Side-chain substitutions in a minibinder against a Rhodococcus TetR protein

The target is a TetR family bacterial regulatory protein from Rhodococcus.

Target sequence: MGADDRVAGGRSVERRRELVQAAAQVFVANGYANCGVADIVAALGVGHGTFYNYFTSKRDVLDAVVDRGFELIRERIVDDALGRSADLDEFFDRYRRIVDRMHELVRQEPELIRFVVFEAPSIDPVLIDRLLGVFGEFGDVAAEFLTSRVRSGDLPGAVDLEVAGEAMGSILLASAVFPLHGPATAEDLAAPLVDFLRSGIGGPVVAQP

Starting binder sequence: MMTLEQAKAYIKMILKKALHFSEEEAEELMKVFDDPDPTDEKMDEFFKKKLKNLLEYYADRAGFPGLKERIDKIVKLVN

Predicted complex (target, then binder):
Amino acid sequence: MGADDRVAGGRSVERRRELVQAAAQVFVANGYANCGVADIVAALGVGHGTFYNYFTSKRDVLDAVVDRGFELIRERIVDDALGRSADLDEFFDRYRRIVDRMHELVRQEPELIRFVVFEAPSIDPVLIDRLLGVFGEFGDVAAEFLTSRVRSGDLPGAVDLEVAGEAMGSILLASAVFPLHGPATAEDLAAPLVDFLRSGIGGPVVAQP
Amino acid sequence: MMTLEQAKAYIKMILKKALHFSEEEAEELMKVFDDPDPTDEKMDEFFKKKLKNLLEYYADRAGFPGLKERIDKIVKLVN
């Protein structure tokens, strides 16, 4: 492959990404139903022909926006090393870093994440199941690790670890969603939320109501 | 841009399916949007209440011991 092919391929990939970014911004600013291809190309300063080189329709670019948003979310919360943590301290340190990365993503891409979490599922309800699936997979990895700690004797066996894993995923999602509408920030919540989970999971005392 | 009614239905669905809000809790949030004088303080009070409910829900389901003070501390940090 020649140098020109690599350069042309790089420009093509970047142009497609720019169109996806422009579409996300236009969809968030105007609402998906209230805008069209013309608005997207105007925002990027390109012609209609450029759009149609990459996408067939507004719906086609919507699917790409959604895929990009889930790619970004998955990149922040999927950690192959989480389930291979050496001990509980390393496990919760990795979880804290995942929480921090997700909160950073929300700061860096507020329009895209807002669109993917809040607006896209109203267009296609299947997308809520994708969101739940990503965080459910995270919870399963966490639950498996915690269960291994009970078998090894590092944790008492009284806490429901499948529910604890679910809690870690759901609380991660909630912390990303809640800061988008008010003065509270995700960074303010990360340490106390991790402390809540660590204390609940790893505490020496099992509550008996 | 989504209509107000579409936005409300969408937010309600997320609260219920993703964040384990009951129908009643989700409807409570919708009433905040209908308040004739909505403020960031009212949204923050709702957010604090729902965060508290979520933490209590999981503490109960998972069997986490004695975390009331820790939950209250977290709720105070929202804002």
């Amino acid at each position: 492959m020649g140098a020109d092919d690599r350069v042309a391929g790089g420009r093509s990939v970047e142009r497609r990404r720019e169109l996806v970014q422009a579409a996300a911004q236009v969809f968030v600013a105007n609402g998906y139903a209230n805008c069209g291809v013309a608005d997207i190309v105007a925002a990027l300063g390109v012609g209609h022909g450029t759009f149609y080189n990459y996408f067939t329709s507004k719906r086609d670019v919507l699917d790409a926006v959604v895929d990009r948003g889930f790619e970004l979310i998955r990149e922040r919360i999927v950690d192959d090393a989480l389930g291979r943590s050496a001990d509980l301290d390393e496990f919760f340190d990795r979880y804290r870093r995942i929480v921090d990365r997700m909160h950073e993503l929300v700061r860096q891409e507020p329009e895209l994440i807002r669109f993917v979490v809040f607006e896209a599922p109203s267009i296609d309800p299947v997308l809520i199941d994708r969101l739940l699936g990503v965080f459910g997979e995270f919870g399963d990895v966490a639950a498996e690790f915690l269960t291994s700690r009970v078998r090894s004797g590092d944790l008492p066996g009284a806490v429901d670890l499948e529910v604890a894993g679910e809690a870690m995923g759901s609380i991660l999602l909630a912390s990303a969603v809640f800061p988008l509408h008010g003065p509270a920030t995700a960074e303010d919540l990360a340490a106390p939320l991790v402390d809540f989970l660590r204390s609940g999971i790893g505490g020496p005392v099992v509550a008996q109501p | 841009m989504m209509t107000l009614e579409q936005a409300k239905a969408y937010i309600k669905m997320i609260l219920k399916k993703a964040l384990h809000f009951s129908e009643e809790e989700a409807e409570e949030l919708m009433k905040v949007f209908d308040d004739p004088d909505p403020t960031d303080e009212k949204m923050d009070e709702f957010f604090k209440k729902k965060l508290k409910n979520l933490l209590e829900y999981y503490a109960d389901r998972a069997g986490f011991p004695g975390l009331k003070e820790r939950i209250d501390k977290i709720v105070k940090l929202v804002n």

All structures and outcomes here are computed predictions, not measurements.

What does Y58L+F64E do to the starting binder?

Prediction: The candidate ranks far worse, and the start remains the running best. Binder Y58 lies against target V163 and A167 and hydrogen-bonds to E166 and S170, while binder F64 sits among target V159, F196, L197 and I201. With both rings gone, the binder cannot be placed reliably, and neither substitution can be blamed alone.

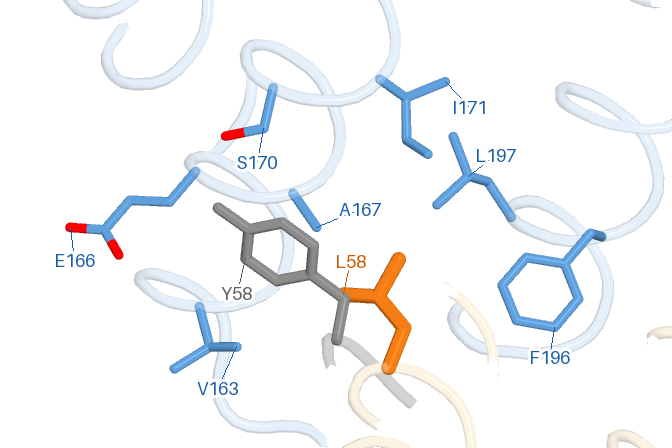
Y58L near target V163, E166, A167 and S170, with the old side chain gray, the new one orange and target residues blue. Only one of the repeated predictions is pictured each time, with dashes for its possible hydrogen bonds; some don't hold up in repeat predictions, and the text doesn't count them.

How does L67M, in helix 4, fare?

Prediction: It ranks better and becomes the running best. Leucine touches target F196, whereas methionine also reaches S199 and G200. The longer, flexible chain may fit this surface more closely, though contacts also shift around distant binder Y10.

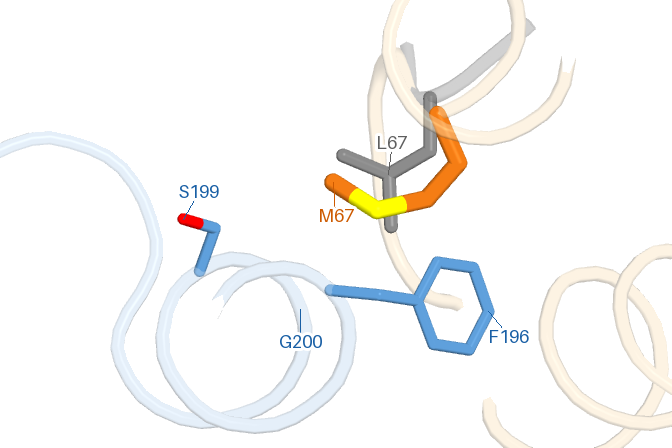
L67M beside target F196, S199 and G200.

What follows from M1G, at the binder's N-terminus?

Prediction: Predicted binding is unchanged, so M1 stays. Neither residue keeps a lasting contact with the target.

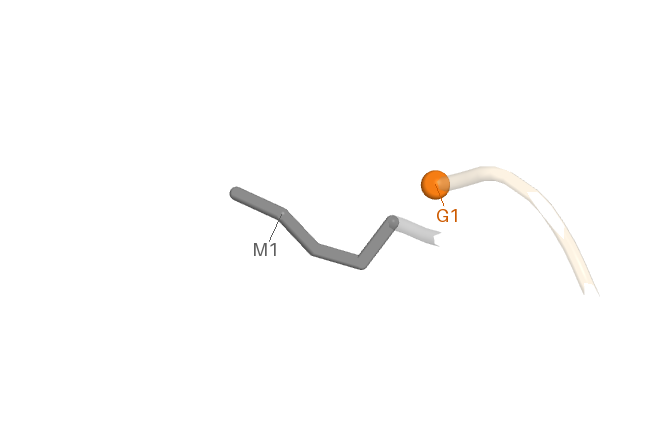
M1G, with no target residue near enough to draw.

What is the effect of L55A, in helix 3?

Prediction: Predicted binding is far weaker, and L55 is retained. Leucine nestles against target I171, L193 and F196. Alanine probably leaves this hydrophobic patch unfilled, and no dependable binding arrangement emerges.

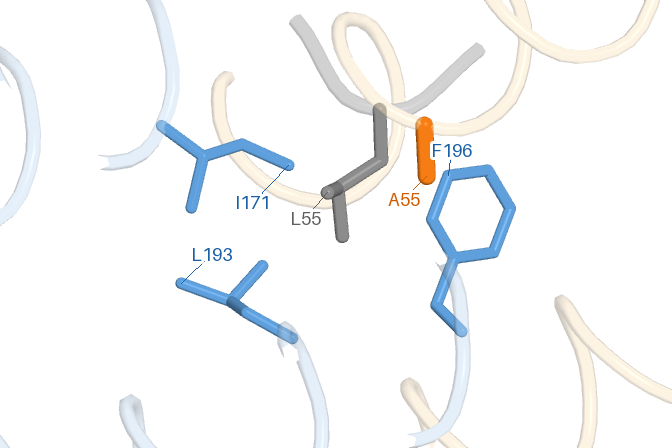
L55A facing target I171, L193 and F196.

Does D44N, in helix 3, make a difference?

Prediction: It ranks about the same and is set aside. Aspartate hydrogen-bonds to the backbone of target H181, while asparagine only grazes P183. Both the bond and the charge seem dispensable.

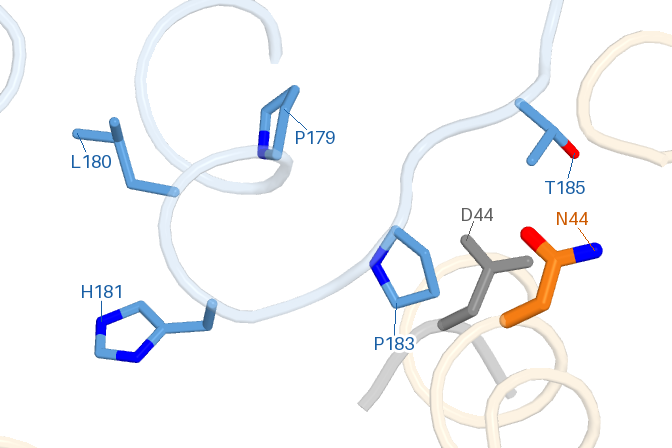
D44N near target H181 and P183.

What happens with Y10V+I14Y, both in helix 1?

Prediction: Predicted binding is unchanged, and the pair is not adopted. Binder position 10 trades target P125 and I128 for S122, while position 14 stays against target I128. Opposing effects could be hidden within the pair.

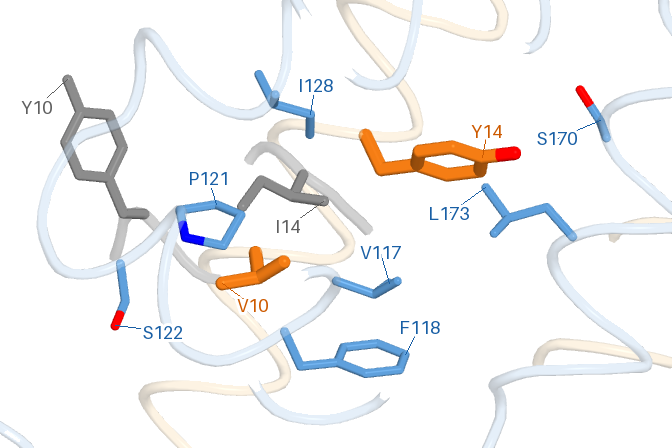
Y10V+I14Y near target V117, F118, P121, S122 and I128.

And with I14Y+K50V, in helices 1 and 3?

Prediction: Predicted binding is stronger, and both substitutions join the running best. Each position keeps its target partner, I128 for position 14 and F178 for position 50, and binder Y10 gains a hydrogen bond to the backbone of target V117. Nonpolar valine may suit the F178 ring better than lysine does, but this comparison cannot divide the credit.

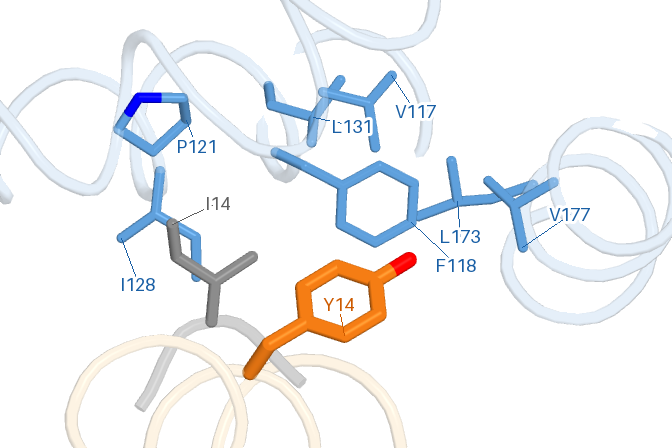
I14Y near target V117, F118, I128 and L131.

How does M1F compare?

Prediction: It ranks level with the running best and is dropped. Here binder M1 makes a backbone hydrogen bond to target N34. Phenylalanine merely brushes target residues such as V28, G31 and E119, apparently finding no pocket.

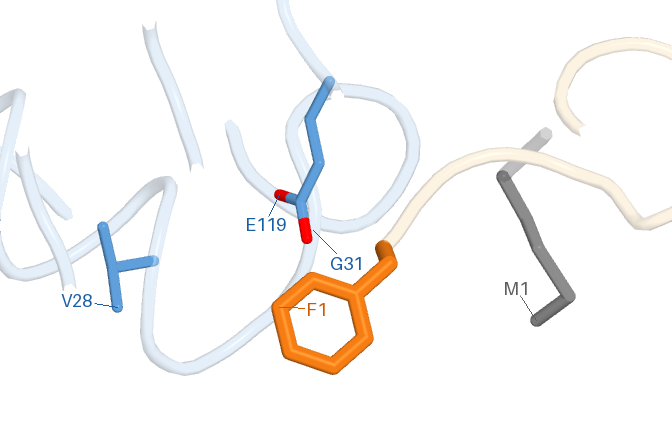
M1F near target V28, G31 and E119, with the old binder laid onto the new pose.

What does M67Q do?

Prediction: Predicted binding holds steady, and M67 stays. Glutamine keeps contact with target F196 but not S199. A long, unbranched chain may therefore matter more here than hydrophobicity or the S199 contact.

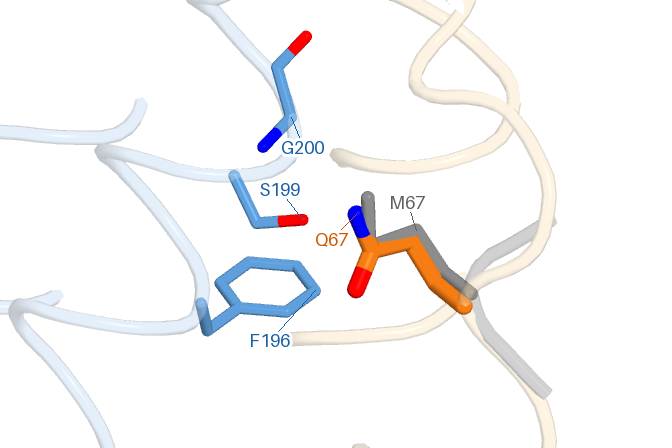
M67Q beside target F196, S199 and G200.

What comes of L51G, in helix 3?

Prediction: It is predicted to impair binding and is not kept. Leucine rests on target F178, while glycine has no lasting partner. Lost packing and glycine's tendency to loosen helices could both contribute.

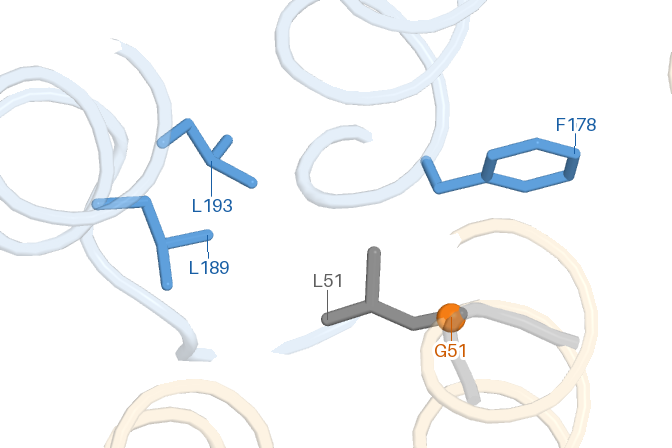
L51G near target F178, L189 and L193.

How does Y10V fare as a single substitution?

Prediction: Predicted binding is improved, giving a new running best. Valine keeps the contacts with target F118, P121 and S122, and the hydrogen bond to the backbone of target V117 passes from binder Y10 to Y14. The smaller residue plausibly makes room for Y14. Only K50V separates this candidate from the earlier, neutral Y10V+I14Y, which suggests that binder V50 contributes too.

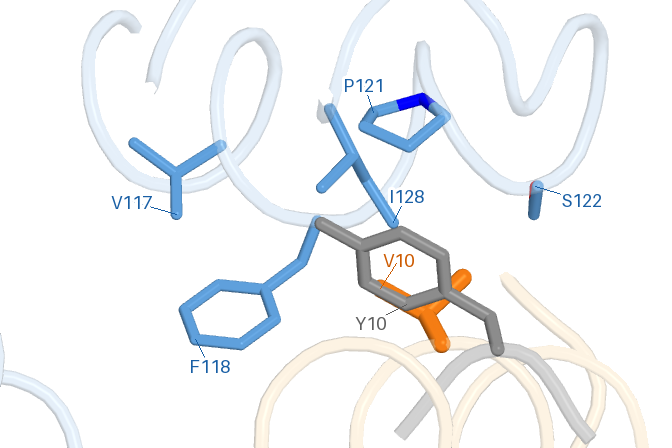
Y10V beside target V117, F118, P121 and S122.

What about K17E+P65L, in helix 1 and a loop?

Prediction: The pair ranks about the same and is left out. Binder K17 forms a salt bridge with target D129, and glutamate puts a like charge there instead. Binder P65 skims target G200, and leucine makes no stable contact. The contacts do not explain why the charge reversal is tolerated.

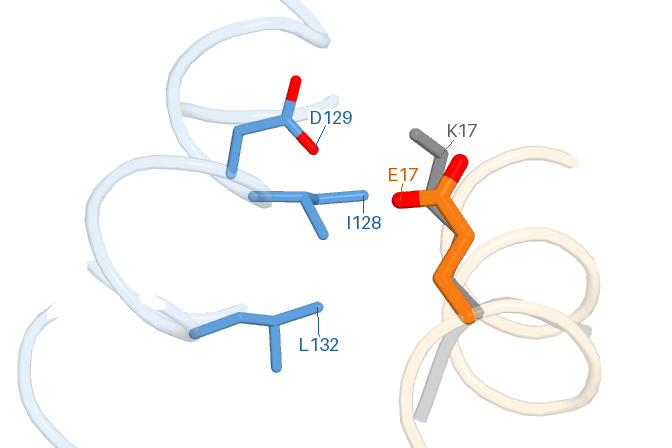
K17E near target I128, D129 and L132.

What results from F64I, in the loop between helices 3 and 4?

Prediction: Predicted binding is greatly reduced, so F64 remains. The ring fills a pocket of target V159, A164, F196, L197, G200 and I201. Isoleucine reaches only V159 and G200, suggesting that the pocket needs size and shape as well as hydrophobicity.

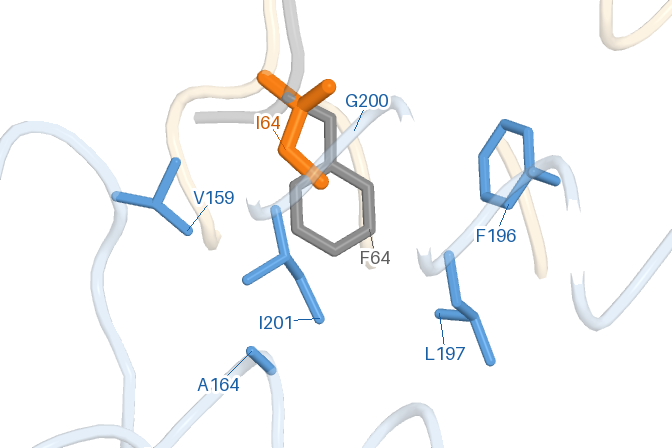
F64I among target V159, A164, F196, L197, G200 and I201.

Where does F47N, in helix 3, rank?

Prediction: It ranks alongside the running best and is not carried forward. Phenylalanine covers target F178, H181 and G182, while asparagine hardly reaches L180 and H181. Binder L15 and L19 now meet target F178, which may compensate.

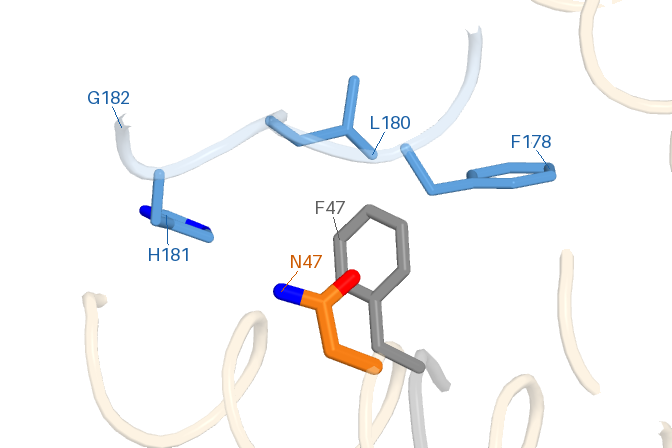
F47N near target F178, L180, H181 and G182.

Does M2I, in the N-terminal loop, alter the ranking?

Prediction: The ranking holds, and M2 stays. Methionine touches target F118 and E119, isoleucine only E119, so the extra contact seems to add little.

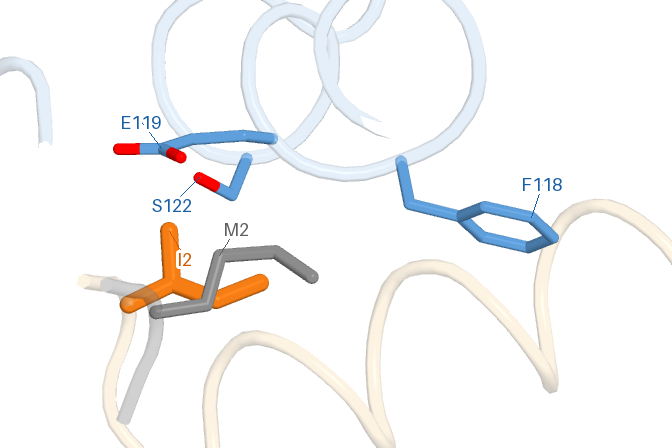
M2I beside target F118, E119 and S122.

What is the effect of R61L, in helix 3?

Prediction: Predicted binding is unchanged, and R61 is retained. Leucine preserves the packing against target V163 but loses the salt bridge to E166. Competition from water often limits what such charge pairs contribute, which may apply here.

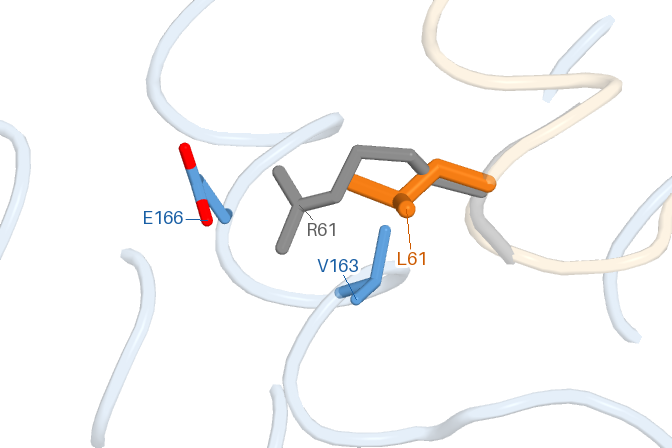
R61L beside target V163 and E166.

How does M1V fare?

Prediction: It ranks no differently and is not adopted. Both residues make only glancing contact around target N30, G31 and E119. As with glycine and phenylalanine, the choice of side chain here appears unimportant.

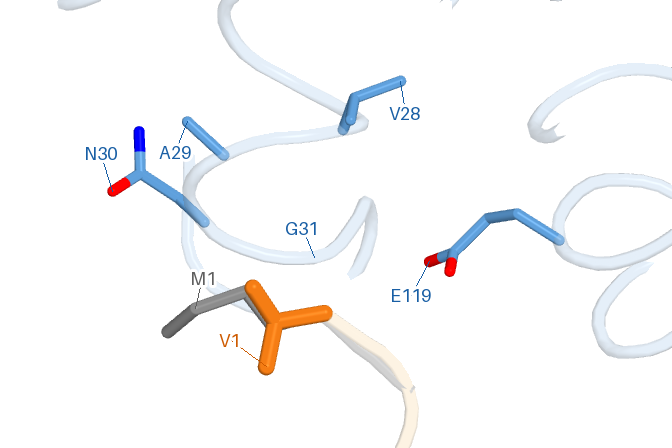
M1V near target V28, N30, G31 and E119.

What happens with Y58R, in helix 3?

Prediction: Predicted binding is weaker, so Y58 stays. Arginine still touches target A167 and hydrogen-bonds to S170, but loses V163 and E166. It forms no salt bridge with E166 despite their opposite charges, so tyrosine's flat ring and hydroxyl probably fit better.

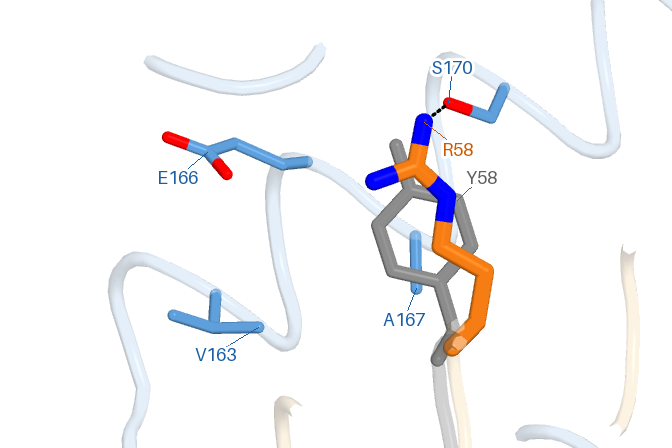
Y58R facing target V163, E166, A167 and S170.

The best design overall carries Y10V+I14Y+K50V+L67M and ranks far better than the start, with a confidently predicted interface.

Final binder sequence: MMTLEQAKAVIKMYLKKALHFSEEEAEELMKVFDDPDPTDEKMDEFFKKVLKNLLEYYADRAGFPGMKERIDKIVKLVN

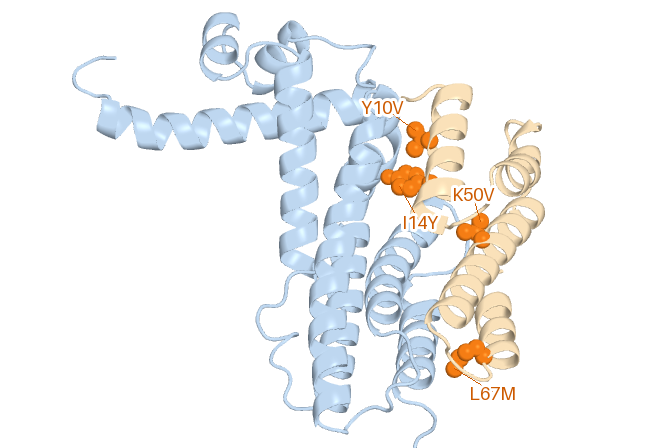
The final complex, with the target pale blue, the binder pale orange and side chains that differ from the start as orange spheres.

The predictions favor a binder anchored by well-fitted hydrophobic side chains: phenylalanine at 64 in the pocket between target V159 and I201, leucine at 55 against target I171, L193 and F196, tyrosine at 58 reaching target E166 and S170, and leucine at 51 on target F178. Around this core, they favor methionine at binder position 67, where glutamine does about as well, and binder V10, Y14 and V50 in combination.

They disfavor shrinking binder L51 or L55 to very small residues, or giving up the ring at Y58 or F64. Binder positions 1, 2, 44, 47 and 65 tolerate the substitutions tried, as do the salt-bridging K17 and R61, so close packing appears to matter more than charge pairing for predicted binding to this target.